# Reading an antibody interface on a nucleotidyltransferase domain protein

The target is a nucleotidyltransferase domain-containing protein from a Spirochaetaceae bacterium, and the sequence used may be just one domain of it. The site combines helix, strand and loop, with hydrophobic side chains beside a cluster of glutamates.

Target sequence: MNWTAEDTREVAQRRLKKEAVRAAALEQRRSAAHEHAAKLAQEIGAADTTVRRIWGFGSVFDRRLRFREGSDIDLAVEGGSIVAWKMSQQSDWKIDWVELEEQDDSMLRSVQSAGVVLYER

Starting antibody Fv: VH: QVQLQQSGPGLVKPSQTLSLTCTVAGGSISSSGYDWSWIRQPAGKGLEWIGRINYTGITKYNPSLKSRVTISVDTSKNQFSLRLSSVTAEDTAVYYCARGTRVYGAYIYVMDVWGKGTTVTVSS VL: AIRMTQSPSSLSASVGDRVTITCQASQDIGFAVNWYQQKPGKAPKLLIYVMNNLQTGVPSRFSGSGFGTDFTFTISSLQPEDIATYYCQQVFTRAWTFGQGTKLEIK

This is the structural model for those sequences.
């Protein structure tokens, strides 16, 4: 099949448009995850008085990291109880729940330096 | 399948340090989802949790004992140990080690494997 | 610290009886209670975790219920091998505590 310069240009433009649509959909999903996590953190903190602070970290909150369709929402929690954890697991999103008191200093520093505070008592 | 093998002296003099060791057989002390506890039971009395060390090496202690307790791990020997300083006759008890297993992904552990216990007497 | 108070401290019952042991927490702990059996001269054995979940290999005559501050452990039909001391444990906070124990004897 002999391709004209116009045919080649049209194929390339259709591919770029598809890639832009996928990128916009991923960014919309990342933004929805961020908003959901912030709301959930406020609800958890209100319901579980043992929670002192909730951080968002990982690809939802750190744009240097690659966000993907299957990405978890990463929450790191100072304090908390089974009440807070059970609330997080009722979410439609996959929540990776990290108890900061069970983590070493390297993890703690990483969350504190790159994370976003979503709830603070 | 996992078994806990306790060792250490059964007699300790007052004011000395009680030192016990628990060896993990059939599993790894560093496996995620587990922590490792010491519990004691004076004769005819109930169980008292002393403290634990988790899979990342972080310790937690019973506040009533915290000033006298050290729990440590030796991953090369697959062991964790208890040191209780400045003992008195009130520290006479059976001492158990136990594995804590996480059952809900956060906060909730069950002590599903126990050592056989070591009777420790604090006496002159 | 969360105090766990068991009742009764001891009881005697006949083979086949329904046995009930209660545990009261000093604050709301939701479902966060475990139950252990300790036979004379032996280490404790986990029976029930998170209020009402039966550990693998535990006979179905053992059960648990409750929420908040009041928890119940039940043996539906007492067997001779159930002679033991039973302990509740709160796991709501990181500083775990046990009840004082309930000694069960056969008449």
């Amino acid at each position: 099949m002999n391709w004209t310069a116009e045919d080649t240009r049209e194929v390339a433009q259709r591919r770029l448009k598809k890639e832009a649509v996928r990128a916009a959909a991923l960014e919309q999903r990342r933004s929805a995850a961020h908003e959901h996590a912030a709301k959930l953190a406020q609800e958890i903190g209100a319901a579980d008085t043992t929670v002192r602070r909730i951080w968002g970290f990982g690809s939802v909150f750190d744009r240097r990291l690659r966000f993907r369709e299957g990405s978890d929402i990463d929450l790191a929690v100072e304090g908390g109880s089974i009440v807070a954890w059970k609330m997080s697991q009722q979410s439609d999103w996959k929540i990776d729940w990290v108890e900061l008191e069970e983590q070493d200093d390297s993890m703690l520093r990483s969350v504190q330096s790159a994370g976003v505070v979503l709830y603070e008592r | 399948q996992v078994q806990l093998q306790q060792s250490g002296p059964g007699l300790v003099k007052p004011s000395q340090t009680l030192s016990l060791t628990c060896t993990v057989a059939g599993g790894s002390i560093s496996s995620s989802g587990y922590d490792w506890s010491w519990i004691r039971q004076p004769a005819g009395k109930g169980l008292e949790w002393i403290g634990r060390i988790n899979y990342t090496g972080i310790t937690k202690y019973n506040p009533s004992l915290k000033s006298r307790v050290t729990i440590s791990v030796d991953t090369s020997k697959n062991q964790f140990s208890l040191r209780l300083s400045s003992v008195t006759a009130e520290d006479t008890a059976v001492y158990y080690c136990a594995r804590g297993t996480r059952v809900y992904g956060a906060y909730i552990y069950v002590m599903d494997v126990w050592g056989k216990g070591t009777t420790v007497t604090v006496s002159s | 610290a969360i105090r766990m108070t068991q009742s009764p401290s001891s009881l005697s019952a006949s083979v086949g009886d329904r046995v009930t042991i209660t545990c009261q927490a000093s604050q709301d702990i939701g479902f966060a209670v475990n139950w252990y059996q300790q036979k004379p001269g032996k280490a404790p054995k986990l029976l029930i975790y998170v209020m009402n979940n039966l550990q693998t290999g535990v006979p179905s005559r053992f059960s648990g219920s409750g929420f908040g501050t009041d928890f119940t452990f039940t043996i539906s039909s007492l067997q001779p091998e159930d002679i033991a001391t039973y302990y509740c444990q709160q796991v709501f906070t990181r500083a775990w505590t046990f009840g004082q124990g309930t000694k069960l004897e056969i008449k």

Numbering runs sequentially along each chain, without an antibody numbering scheme. Every structure and binding effect here comes from computational prediction, with nothing measured. Each variant is built on and compared with the reference, the best design so far.

## CDR-H2 and the central aromatic contacts

What does heavy-chain K60E do in CDR-H2?

Prediction: It ranks far higher and becomes the reference. Neither lysine nor glutamate holds a steady target contact here, but interactions appear elsewhere. Heavy-chain Ile58 now packs against target Glu102, heavy-chain Tyr104 meets target Ile82, and light-chain Arg94 hydrogen-bonds to the target's Glu101 backbone. The charge reversal may act indirectly, by settling nearby loops.

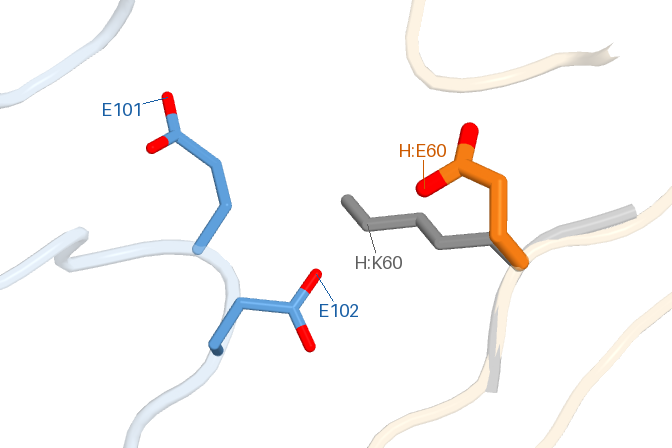
Heavy-chain K60E with target Glu101 and Glu102, showing the old side chain in gray, the new in orange and target residues in blue. Here and below, any dashes link polar atoms that lie close in one sampled model; the text follows the consensus of the predictions, so the two can differ.

What happens when heavy-chain G105N and Y107L join light-chain R94M?

Prediction: The variant scores far below the reference, with no reliable pose. In the reference, heavy-chain Gly105 grazes target Trp85, Tyr107 lies against target Ile82, Trp85 and Trp97, and light-chain Arg94 forms a salt bridge with target Glu102. Leucine lacks the aromatic ring and methionine the charge, but their effects cannot be separated from each other or from G105N.

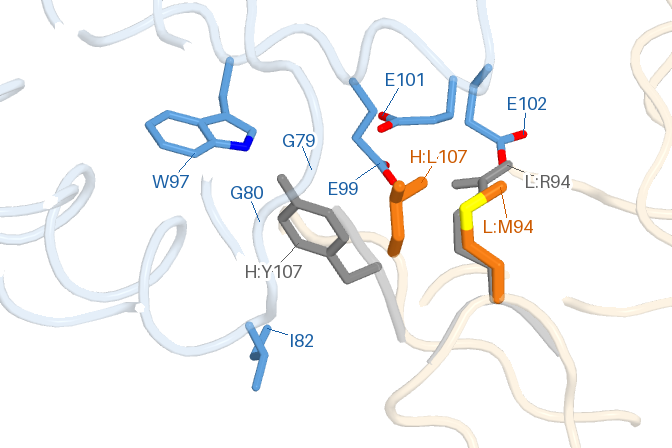
Heavy-chain Y107L and light-chain R94M, overlaid on the earlier pose, with target Ile82, Trp97, Glu99 and Glu102.

How does light-chain F31M fare in CDR-L1?

Prediction: It ranks about level, so the reference stays. The phenylalanine only brushes target Lys86, and methionine makes no steady contact. The ring therefore seems to contribute little here.

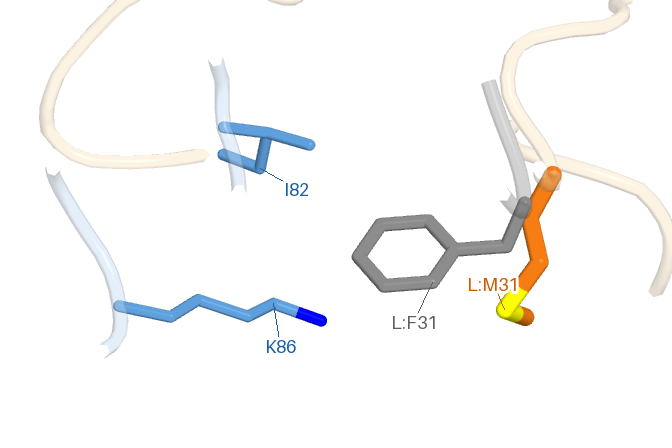
Light-chain F31M with target Ile82 and Lys86.

What about heavy-chain Y107F, which removes one hydroxyl from CDR-H3?

Prediction: Binding is predicted to be much worse, and no dependable pose emerges. Tyr107 packs along target Gly80, Ser81, Ile82, Trp85, Trp97 and Glu99, while its backbone hydrogen-bonds to Glu99. Its hydroxyl bonds to target Trp97 and the Gly79 backbone. Phenylalanine keeps the ring but cannot make those hydroxyl bonds, suggesting that packing alone is insufficient.

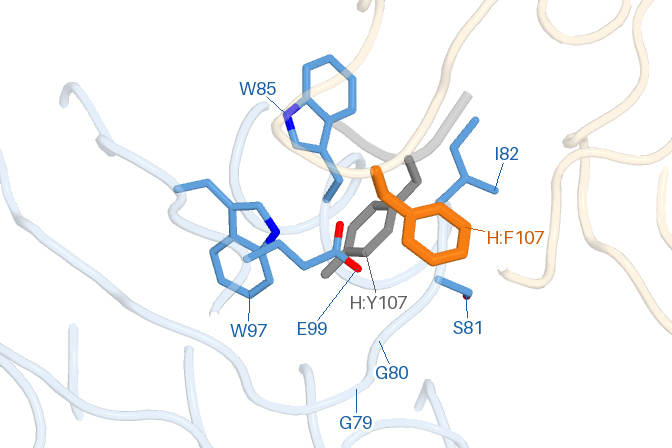
Heavy-chain Y107F with target Gly79, Ile82, Trp85, Trp97 and Glu99.

How does light-chain F31I compare with the reference?

Prediction: It ranks far lower. Isoleucine skims target Lys86 just as phenylalanine does, while light-chain Arg94 loses its hydrogen bond to the target's Glu101 backbone. These small changes hardly explain the drop. Since methionine is tolerated, isoleucine's branching near the backbone may disturb the loop.

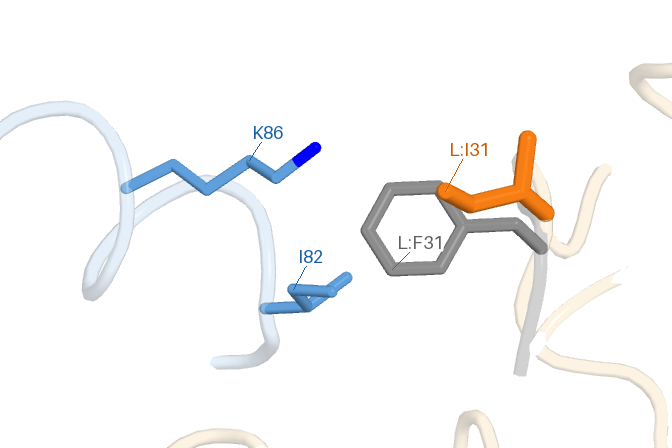
Light-chain F31I with target Ile82 and Lys86.

## The glutamate cluster and CDR-H3

What follows from heavy-chain R52N in CDR-H2?

Prediction: This substitution is predicted to destabilize the complex severely, leaving its pose uncertain. In the reference, Arg52 forms a salt bridge with target Glu102. Asparagine is shorter and neutral, so it probably can neither reach that carboxylate nor balance its charge.

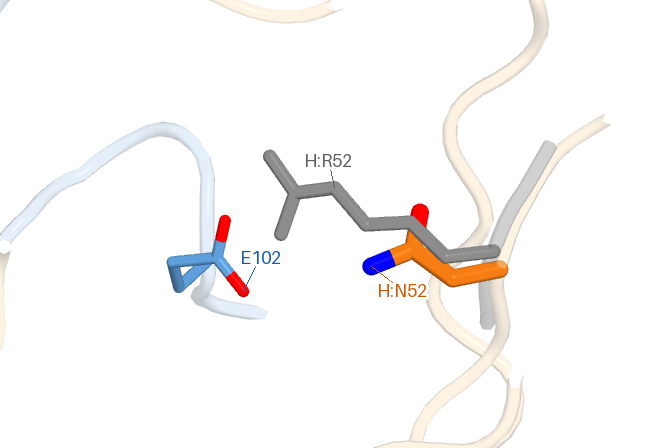
Heavy-chain R52N, overlaid on the earlier pose, with target Glu102.

What does a small polar side chain do in heavy-chain Y107N?

Prediction: It scores far below the reference and cannot be placed reliably. Asparagine can form hydrogen bonds, but lacks tyrosine's reach toward target Gly79 and Trp97 and its broad surface against Ile82 and Trp85. Together with Y107F, this suggests that the site needs both ring and hydroxyl.

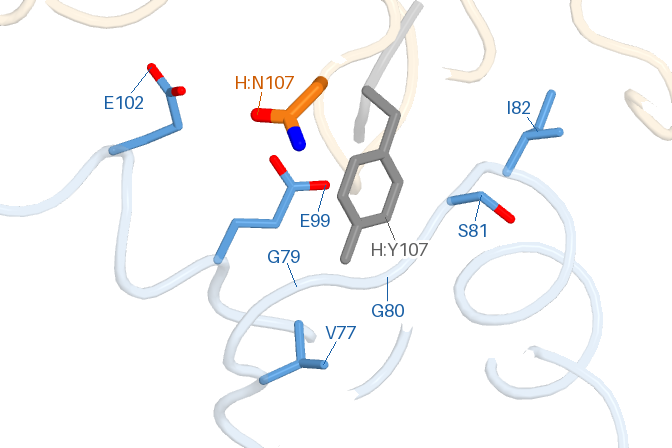
Heavy-chain Y107N with target Gly79, Ser81, Ile82 and Glu99.

How does heavy-chain G105E combine with light-chain F31R and R94T?

Prediction: The combination is predicted to impair binding heavily, and its pose is unresolved. Charges replace heavy-chain Gly105 and light-chain Phe31, which lightly touch target Trp85 and Lys86, respectively. Threonine also cannot reproduce light-chain Arg94's salt bridge to target Glu102. That loss is a plausible cause, but no variant isolates it.

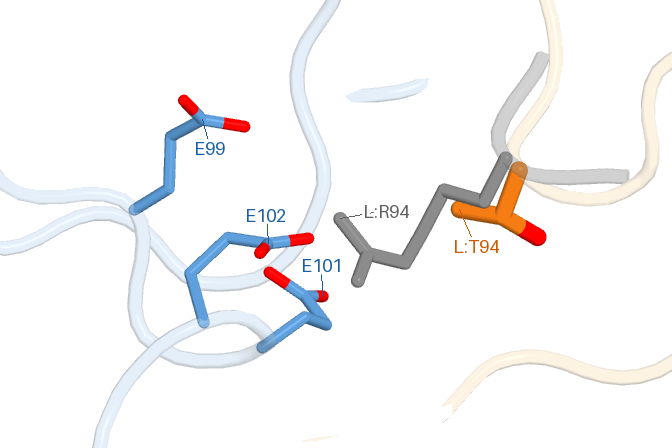
Light-chain R94T, overlaid on the earlier pose, with target Glu99, Glu101 and Glu102.

What comes of heavy-chain I58V, Y104G and Y107F together?

Prediction: The variant ranks far lower, without a trustworthy pose. Valine shortens the side chain lying against target Glu102 and Gln103, and glycine removes the Tyr104 ring from target Ile82 and Trp85. Y107F causes a large drop by itself, so this result says little about its companions.

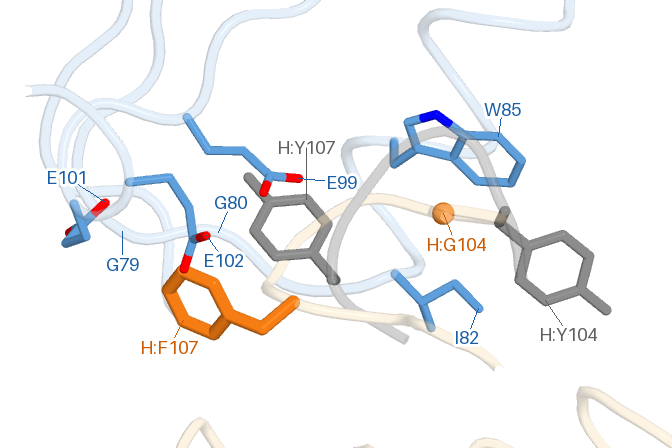
Heavy-chain Y107F and Y104G with target Gly79, Ile82, Trp85 and Glu99.

What is the effect of heavy-chain Y104T alone?

Prediction: Modelled binding is much worse, and no convincing pose is found. The reference's Tyr104 covers target Ile82 and Trp85. Threonine retains a hydroxyl but offers far less nonpolar surface, which points to the ring's packing as the useful feature.

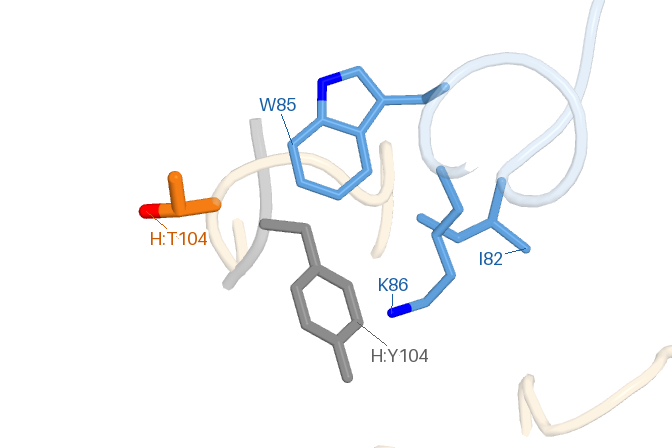
Heavy-chain Y104T, overlaid on the earlier pose, with target Ile82, Trp85 and Lys86.

How do heavy-chain T56P and Y107R fare alongside light-chain F31L?

Prediction: Together they score far below the reference, with no well-defined pose. Heavy-chain Thr56 and light-chain Phe31 have only glancing contacts in this reference, with target Glu102 and Lys86, respectively. Replacing heavy-chain Tyr107 alters far more of the interface, although proline could also constrain CDR-H2.

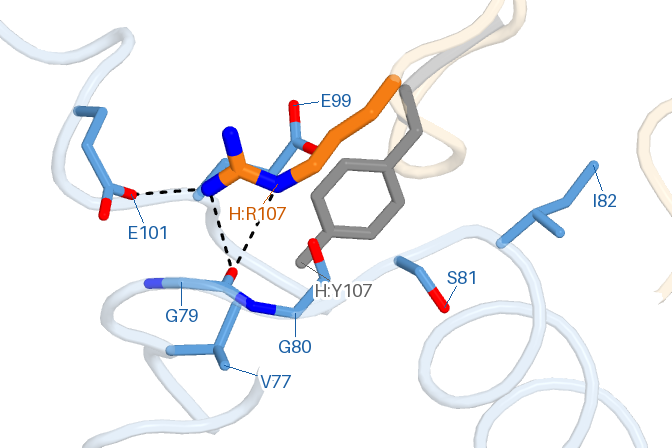
Heavy-chain Y107R from the combined variant, with target Gly79, Ile82, Glu99 and Glu101.

And heavy-chain Y107R on its own?

Prediction: It also ranks far lower and lacks a reliable pose, so it could account for the preceding result. Arginine might seem suited to nearby target Glu99, but its flexible, charged side chain probably cannot reproduce tyrosine's fit among Ile82, Trp85 and Trp97.

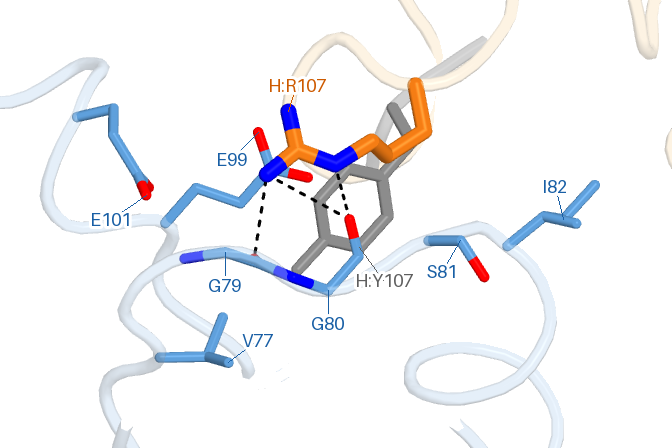
Heavy-chain Y107R alone, with target Gly79, Ile82, Glu99 and Glu101.

## CDR-H2 and CDR-L1 at the flanks

What does heavy-chain N54P do to the complex?

Prediction: It is predicted to destabilize it greatly. Asn54 hydrogen-bonds to both the side chain and backbone of target Glu102, whereas proline only grazes Glu101 and Glu102. Heavy-chain Ile58 shifts from target Glu102 and Gln103 to packing and backbone bonding with Glu101, and heavy-chain Tyr109 gains a hydrogen bond to Glu102. Light-chain Arg94 loses its bond to the Glu101 backbone. The new contacts apparently cannot compensate.

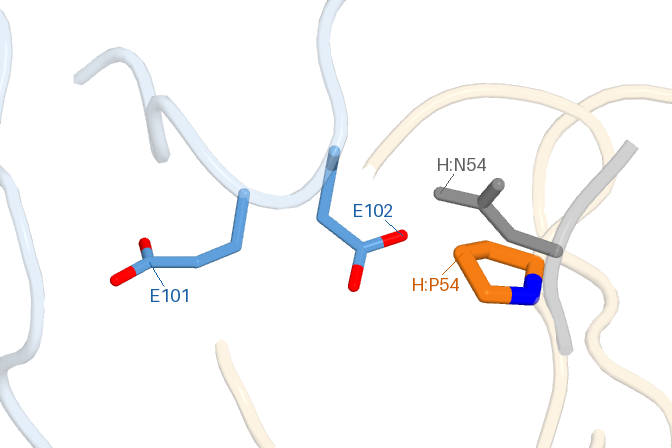
Heavy-chain N54P with target Glu101 and Glu102, the old binder overlaid on the new pose.

How does light-chain G30H fare in CDR-L1?

Prediction: It is predicted to improve binding and becomes the reference. Glycine makes no steady contact, while histidine packs against target Ile82 and Val83, plausibly covering more of this hydrophobic helix surface. Light-chain Arg94 again loses its bond to the target's Glu101 backbone, so that bond seems dispensable.

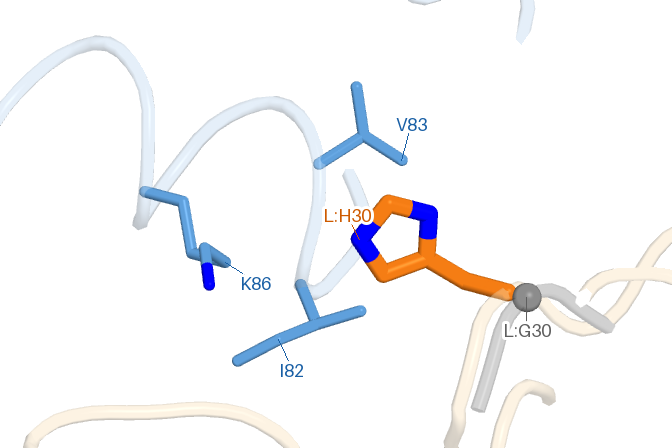
Light-chain G30H with target Ile82, Val83 and Lys86.

What do heavy-chain D35A, T56K and I58V do together?

Prediction: The variant scores above the reference and replaces it. Position 35, in CDR-H1, has no steady target contact before or after. Thr56 bonds to the target's Glu102 backbone in the G30H design, whereas Lys56 hydrogen-bonds to target Gln103. Val58 keeps isoleucine's packing against Glu102 and Gln103. Removing an acid and adding a base may suit this acidic site, but no single substitution can take the credit.

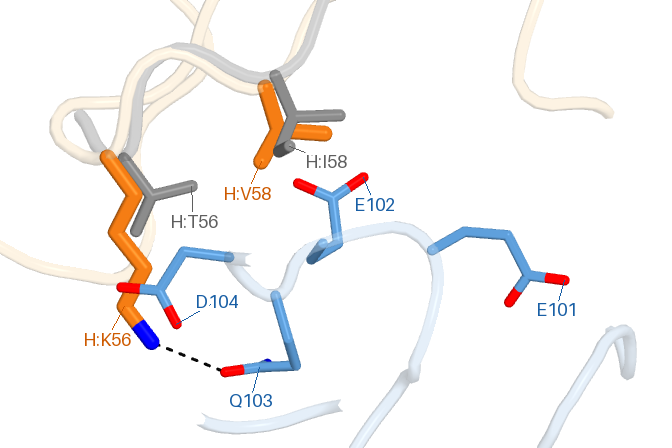
Heavy-chain I58V and T56K with target Glu101, Glu102, Gln103 and Asp104.

## What the target wants

The best design carries heavy-chain D35A, T56K, I58V and K60E with light-chain G30H. It ranks far above the start, and its predicted interface is confident.

Final sequence: VH: QVQLQQSGPGLVKPSQTLSLTCTVAGGSISSSGYAWSWIRQPAGKGLEWIGRINYKGVTEYNPSLKSRVTISVDTSKNQFSLRLSSVTAEDTAVYYCARGTRVYGAYIYVMDVWGKGTTVTVSS VL: AIRMTQSPSSLSASVGDRVTITCQASQDIHFAVNWYQQKPGKAPKLLIYVMNNLQTGVPSRFSGSGFGTDFTFTISSLQPEDIATYYCQQVFTRAWTFGQGTKLEIK

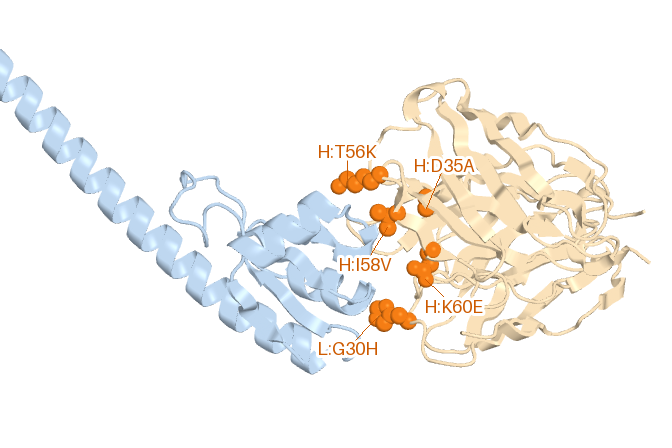
The whole final complex, with the target in pale blue, the binder in pale orange and side chains changed from the start as orange spheres.

The predictions favor an aromatic center. Heavy-chain Tyr107 supplies a ring among target Ile82, Trp85 and Trp97, plus a hydroxyl for Gly79 and Trp97. Heavy-chain Tyr104 adds broad packing on Ile82 and Trp85.

Around target Glu102, they favor positive charges and hydrogen-bond donors: heavy-chain Arg52 and Asn54, along with light-chain Arg94, although that residue is never varied alone. Heavy-chain Lys56 and Val58 fit beside target Gln103, with support only as part of a combination.

At the edges, light-chain His30 is favored for packing on target Val83, and heavy-chain Glu60 helps without steady contact. Light-chain position 31 accepts phenylalanine or methionine. The predictions argue against isoleucine there, and against replacing heavy-chain Tyr107, shrinking Tyr104, neutralizing Arg52 or putting proline at heavy-chain position 54.